The target is hydroxymethylbilane synthase from Peptoniphilaceae, an enzyme of tetrapyrrole biosynthesis; the chain shown may be one domain of it. The site is mostly helical, with nonpolar residues such as proline, isoleucine and leucine lying among glutamates and an arginine.

Target sequence: MARIQAQSIQKIFEATGYETEIKVITTKGDRVRNLPIDQVGKNGVFVGELERALVAKEVDVAIHSLKDMSSKIPEGFTLAPPPKAPRVEDVYVSKRANILRDDLNGHMVATGSNRRKAQLLHFFPRAKTVPVRGNIQTRIQKMEESEADGTILAYAGLERAALTDKISLVLDPREFIPSPCQGILGIEVSEARHDLIEVLEAAADPVTRFRMIIERKFQITLSASCQSPIGIYTEFTKDGVRLHGCYAKNVDSPLRFARVDTTIETALKDVVILAKQVKYE

Starting minibinder, 94 residues: MKEYEVKLPDGRKLILELYRDKDGKIYLRVYDENKKRPLYRYNHKPPLSEYRRHNKLLFVFVINFDGQEYLFILFIRDDDDGDLEVAELYVSVA

Structure prediction before any mutation:
Amino acid sequence: MARIQAQSIQKIFEATGYETEIKVITTKGDRVRNLPIDQVGKNGVFVGELERALVAKEVDVAIHSLKDMSSKIPEGFTLAPPPKAPRVEDVYVSKRANILRDDLNGHMVATGSNRRKAQLLHFFPRAKTVPVRGNIQTRIQKMEESEADGTILAYAGLERAALTDKISLVLDPREFIPSPCQGILGIEVSEARHDLIEVLEAAADPVTRFRMIIERKFQITLSASCQSPIGIYTEFTKDGVRLHGCYAKNVDSPLRFARVDTTIETALKDVVILAKQVKYE
Amino acid sequence: MKEYEVKLPDGRKLILELYRDKDGKIYLRVYDENKKRPLYRYNHKPPLSEYRRHNKLLFVFVINFDGQEYLFILFIRDDDDGDLEVAELYVSVA
């Protein structure tokens, strides 16, 4: 929910003495088709409604789930360093009691995500999917009112909505790989707003910032369509970092998995190797 | 205040300055070799965070220098006298 995400950033700014106001901007569907096209970024790059509002100075900071944002940021803008992200895992929310992992094989699962669908059918070939859309609460309600046995959601979404008691099973991110930057807030701001960037820099979480940088490099290197199932999980190990990736050209293509053992200092280079392995090897 | 010479992968040099004041604010600055161009500034009390190297504080940031971006992975700690020092620094092309 966009307002809940914005409230966390609002608290950061208010703690330093800023007065803040949350403005909810609708970014999906045809509701933005009447907006002037001349409000795009300096280089003529078409950007979403949040970037348009930033350029028009209707808002000072644009906040969204980073996984839903463009892989490239238009010139004149930057992603500010993020606060600590919640847990990255996908979870299963089911009508049924006492769920074990292998019970998903044969379940009807409500999901609108190609990444979740591709992985579900890879690990659980007898599973079926039905589409669902809406916010977290709407998706749970629709699943409960339908023939579906459960739905797959992000842990972070349930935590923000105070619904973690609905979790039936936490999926292992080493197998069921999260979306790139899952749980991380995308905070867009003008490069010129050094005052705002300084506030966000002070609040930033270095581990979350590392994830953001690595996982976005993965996305950029893949250069895939928005329909492609893409997953990456950054695992911190005792002595290093392990990157887990998955990719398919589309939901009907074979899903490829790869893993690279690396270090915090070499991960940016090695995530490029991971991307090539899941796409071409 | 401690000052460190940082060598970029392309051979150019930057200057990193590091200091903690009496209130616990950390001053971390990066400049070009002649200290005429500020490239990065952090002047805050860092939030509490845990990382596996418990006596070290982690910084992660990106510097744009003449059109090239560099990722900095920096660990800092207290030396034997209680002053801040760089423990580890890694710089790579972003």

Every structure and binding outcome here is a model's prediction, and none is an experimental measurement.

The binder initially meets the target through its strands. Its Y40, Y42 and H44 face target E198, E201 and A202, while its Y51, L58, V60, L71, I73 and F75 cover a largely nonpolar surface that includes target P206, V207, F210, I213, I264 and L268. Replacements always refer to the binder. Each mutant is made from, and compared with, the working design, meaning the best so far.

What does H44->R/V60->W do to the starting design?

Result: The mutant is expected to be a much weaker binder, and no reliable complex is predicted. Binder H44 originally rests on target E198 and A202. Binder V60 sits against target P206, R209 and F210, with a backbone hydrogen bond to R209. Tryptophan may be too bulky there, although the arginine could share the blame.

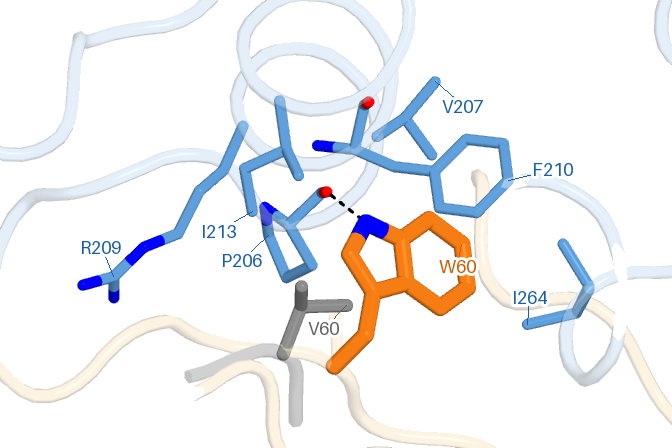
V60->W near target P206, R209 and F210, with the old side chain gray, the new one orange and target residues blue. In every panel, a dashed line is a polar contact in that particular model; the description keeps to bonds found in a majority of the models.

How does R52->W/V60->E/F61->L/L71->M fare?

Result: It is far inferior by the score, with no dependable placement on the target. Binder R52 has no persistent contact to lose, F61 only grazes target R209, and L71 lies on target I213 and L268. Glutamate at 60 would bring charge against P206 and F210, a plausible cost that cannot be separated from the other replacements.

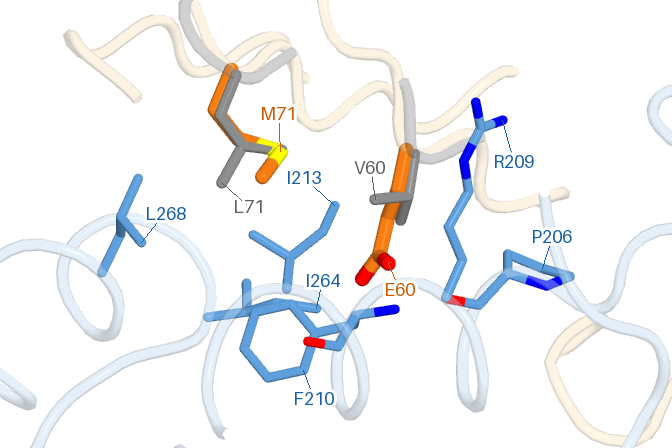
V60->E and L71->M, overlaid on the earlier pose, near target P206, R209, I213 and L268.

What follows from F75->L/Y90->T?

Result: Predicted binding is much weaker, and the binder's position becomes uncertain. In the working design, F75 covers target I264 and Y90 leans on target E265. Both aromatic rings give way to smaller side chains, which may fall short of these neighboring residues.

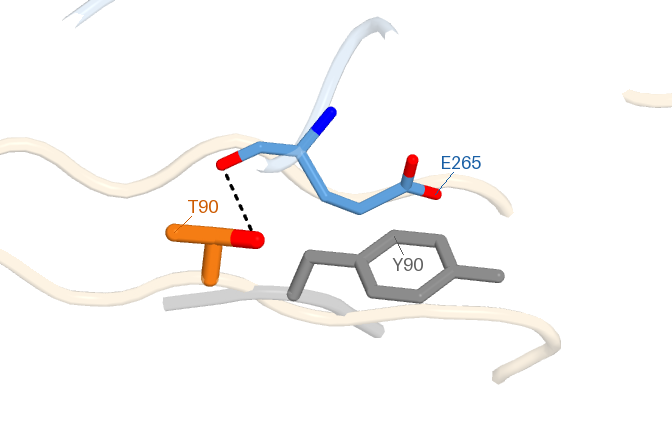
Y90->T beside target E265.

Does R41->L/R52->T change the prediction?

Result: This mutant is far inferior by the score and has no convincing bound arrangement. Binder R41 only brushes target E198, and R52 has no steady partner, so the contacts do not explain the loss. Removing positive charge near an acidic surface, or disturbing the binder's own sheet, might contribute.

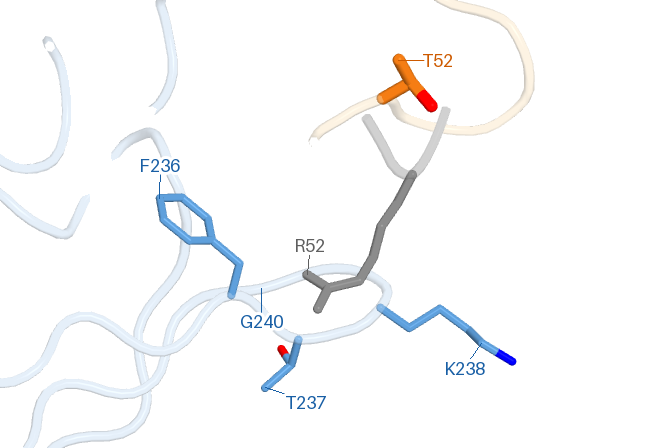
R52->T with target F236, T237, K238 and G240.

What happens with R52->L/F75->A?

Result: A much weaker binder is expected, again without a trustworthy complex. Alanine removes the ring that binder F75 lays on target I264. However, every mutant that replaces R52 also fares badly, so either position could be responsible.

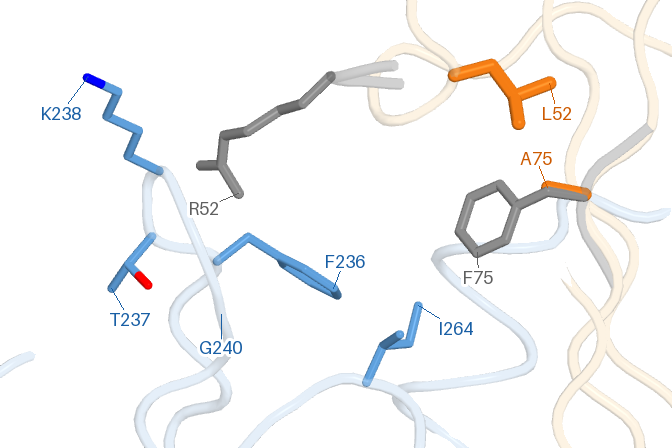
R52->L and F75->A, overlaid on the earlier pose, near target F236, T237 and I264.

How does Y40->P/L58->Y/F61->Q/A94->L compare?

Result: It is far inferior by the score, and its docking is unresolved. Binder Y40 rests on and hydrogen-bonds to target E201; proline lacks its ring and hydroxyl and tends to disrupt strands. Tyrosine at 58 adds bulk where leucine fits against target P206 and I264. F61 and A94 start with only marginal contacts. Proline is an obvious suspect, but is not tested alone.

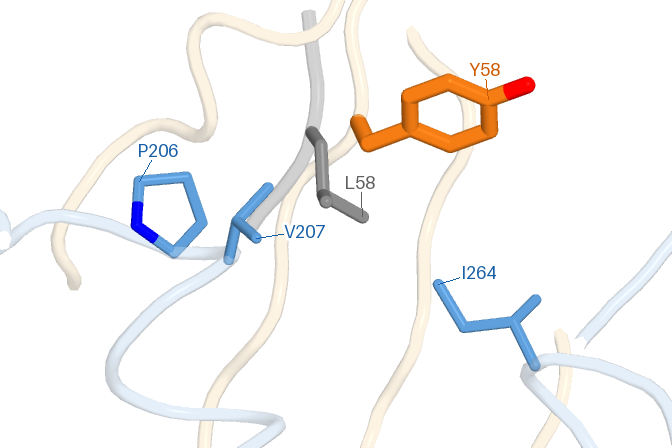
L58->Y, overlaid on the earlier pose, near target P206, V207 and I264.

What is the effect of L58->M/V60->A/L71->V/V93->A?

Result: The mutant is expected to bind much more weakly, with no well-defined complex. All the new side chains are nonpolar, but those at 60, 71 and 93 are smaller. Shrinking them may leave gaps over target P206, I213 and L268, suggesting that hydrophobicity needs the right shape as well.

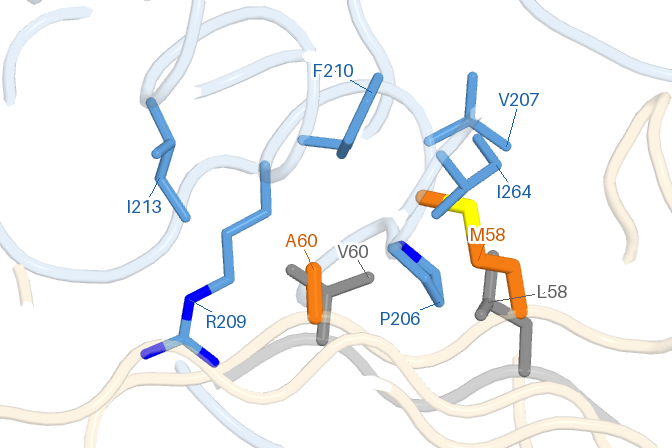
V60->A and L58->M near target P206, R209, F210 and I264.

What does L71->M/A94->L do?

Result: It is expected to be a stronger binder and becomes the working design. Binder M71 keeps leucine's contacts with target I213 and L268. At the chain's end, A94 only skims target K217 and L268, whereas L94 settles against L268. Better coverage of that leucine is a reasonable explanation, though neither replacement is isolated. Both appeared in earlier, much poorer mutants, which shows how a combination can obscure its parts.

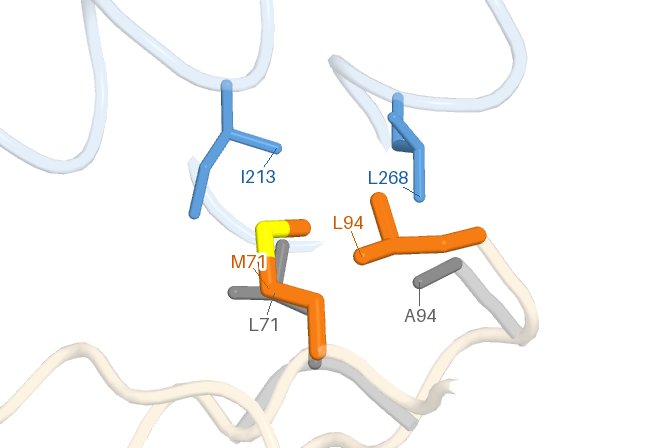
L71->M and A94->L beside target I213 and L268.

How does Y42->K/L58->F fare on this background?

Result: The mutant is inferior by the score. Binder Y42, now only lightly touching target E201 and A202, becomes a lysine that hydrogen-bonds to the E201 backbone. F58 keeps target P206 but trades I264 for V207. Elsewhere, binder H44 loses target E198 and binder Y51 loses V207. The new hydrogen bond apparently does not offset this rearrangement.

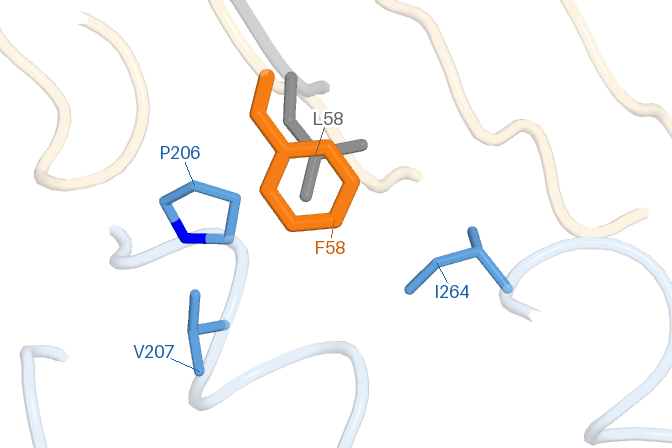
L58->F near target P206, V207 and I264.

What about Y42->I/M71->I?

Result: A weaker binder is expected. I42 makes fuller contact with target E201 and A202 than tyrosine does, but I71 holds only I213 and lets go of L268. Binder H44 also loses target E198. A side chain that branches close to the backbone may lack the reach needed at 71, consistent with the earlier valine mutant.

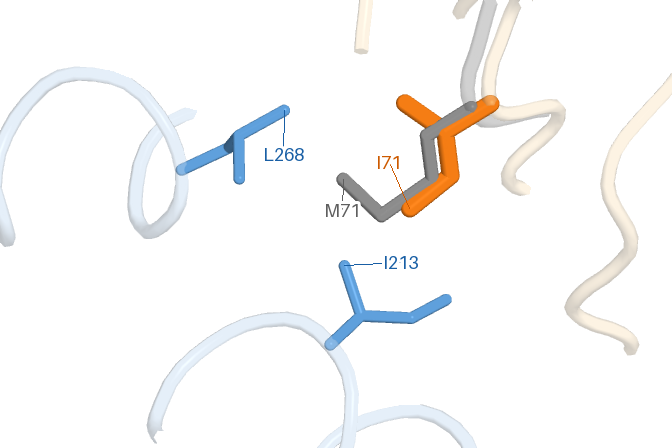
M71->I beside target I213 and L268.

What comes of L58->Y/F61->W?

Result: By the score, it is far inferior. Y58 retains target P206 but loses I264, as phenylalanine did. W61, like F61, hardly reaches target R209, and binder V62 gains contact with target I213. An aromatic ring seems poorly shaped for position 58, although tryptophan may add to the large drop.

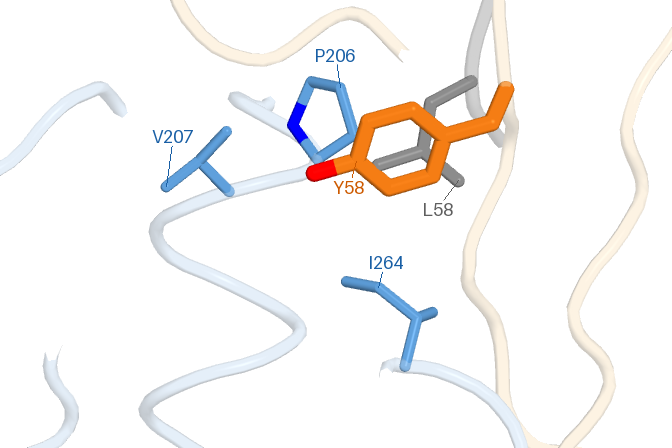
L58->Y near target P206, V207 and I264.

How does H44->R/V93->M perform?

Result: It is expected to be a weaker binder. R44 keeps target A202 but loses histidine's contact with E198, forming no salt bridge despite the opposite charges. M93 remains at the fringe of target L268, and binder Y42 gains contact with A202. These small shifts give no clear cause.

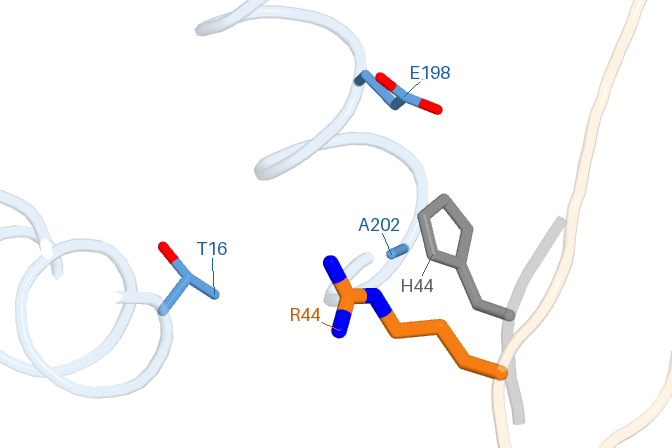
H44->R near target T16, E198 and A202.

What is predicted for H44->A/H54->Q?

Result: The mutant is superior by the score and takes over as the working design. A44 also keeps target A202 and gives up E198, so losing that contact is unlikely to explain the arginine result by itself. Loop position 54 has no lasting target contact before or after, and binder Y51 loses target V207. The contacts do not account for the gain; a small residue may simply be easier to accommodate at 44.

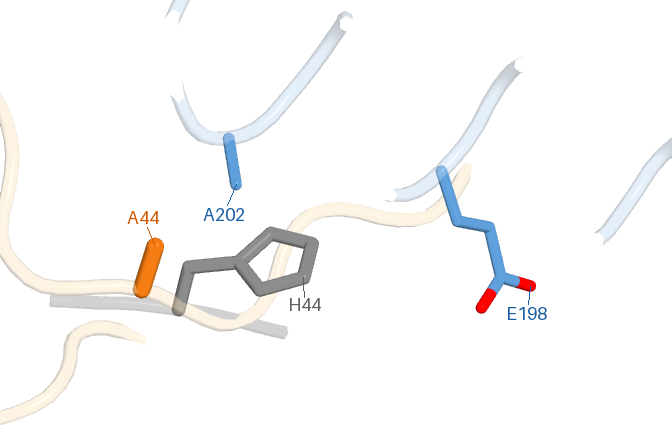
H44->A beside target E198 and A202.

How does N43->S/F61->M/D66->E/D79->Y compare?

Result: A stronger binder is expected, and these replacements are kept. S43 newly grazes target A202, M61 remains marginal at target R209, and positions 66 and 79 still have no steady target contact. Binder Y42 gains contact with A202, and Y51 recovers V207. Meanwhile, binder R41 loses a salt bridge to target E198, A44 leaves A202, and L58 leaves P206. The benefit may be an indirect reseating of the sheet, and no single replacement can take credit.

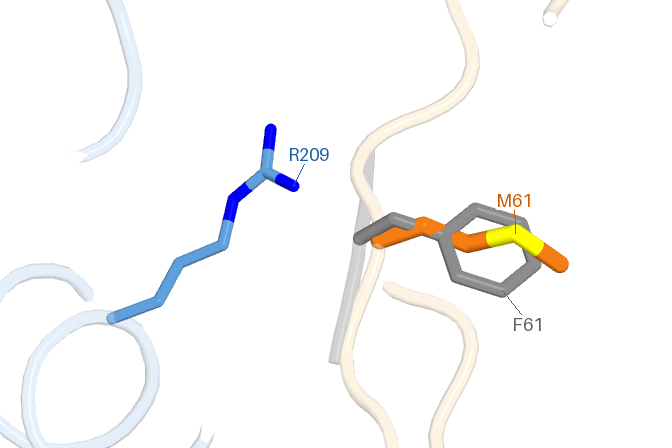
F61->M beside target R209.

This mutant is the best overall. It carries N43->S/H44->A/H54->Q/F61->M/D66->E/L71->M/D79->Y/A94->L, has a confidently modelled interface, and is expected to be a much stronger binder than the starting design.

Final sequence: MKEYEVKLPDGRKLILELYRDKDGKIYLRVYDENKKRPLYRYSAKPPLSEYRRQNKLLFVMVINFEGQEYMFILFIRDYDDGDLEVAELYVSVL

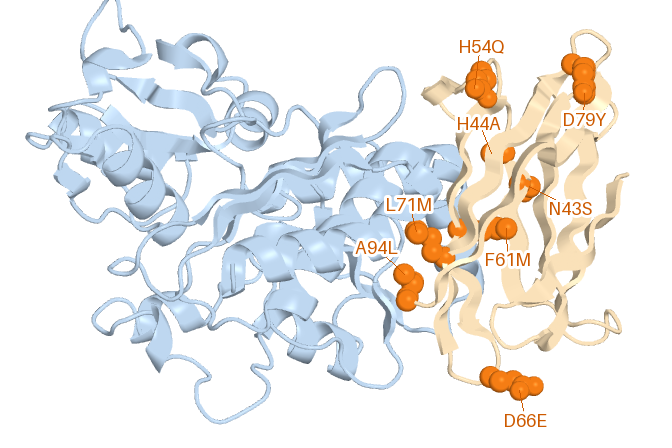
The final complex, with the target pale blue, the binder pale orange and side chains that differ from the start as orange spheres.

The predictions favor a binder that covers the target's nonpolar helical surface with closely fitting side chains. Target I264 is the hub, met by binder Y51, L58, I73 and F75, with Y51 also reaching V207 and F236. Leucine is favored at 58, and compact valine at 60, against target P206 and R209, with a backbone hydrogen bond to R209. Flexible methionine at 71 spans target I213 and L268, and leucine at 94 adds cover on L268.

Around this core, the modelled complex uses tyrosines and complementary charges. Binder Y40 hydrogen-bonds to target E201, Y42 rests on E201 and A202, and Y90 lies on E265. Binder E50 and R53 form salt bridges with target K84 and E265, respectively, though neither is tested by replacement.

The predictions argue against aromatic rings at 58, large, charged or undersized residues at 60, valine or isoleucine at 71, smaller residues at 75 and 90, proline at 40, arginine at 44, and replacing R52. Since every mutant combines replacements, these are tendencies rather than proven effects of individual residues.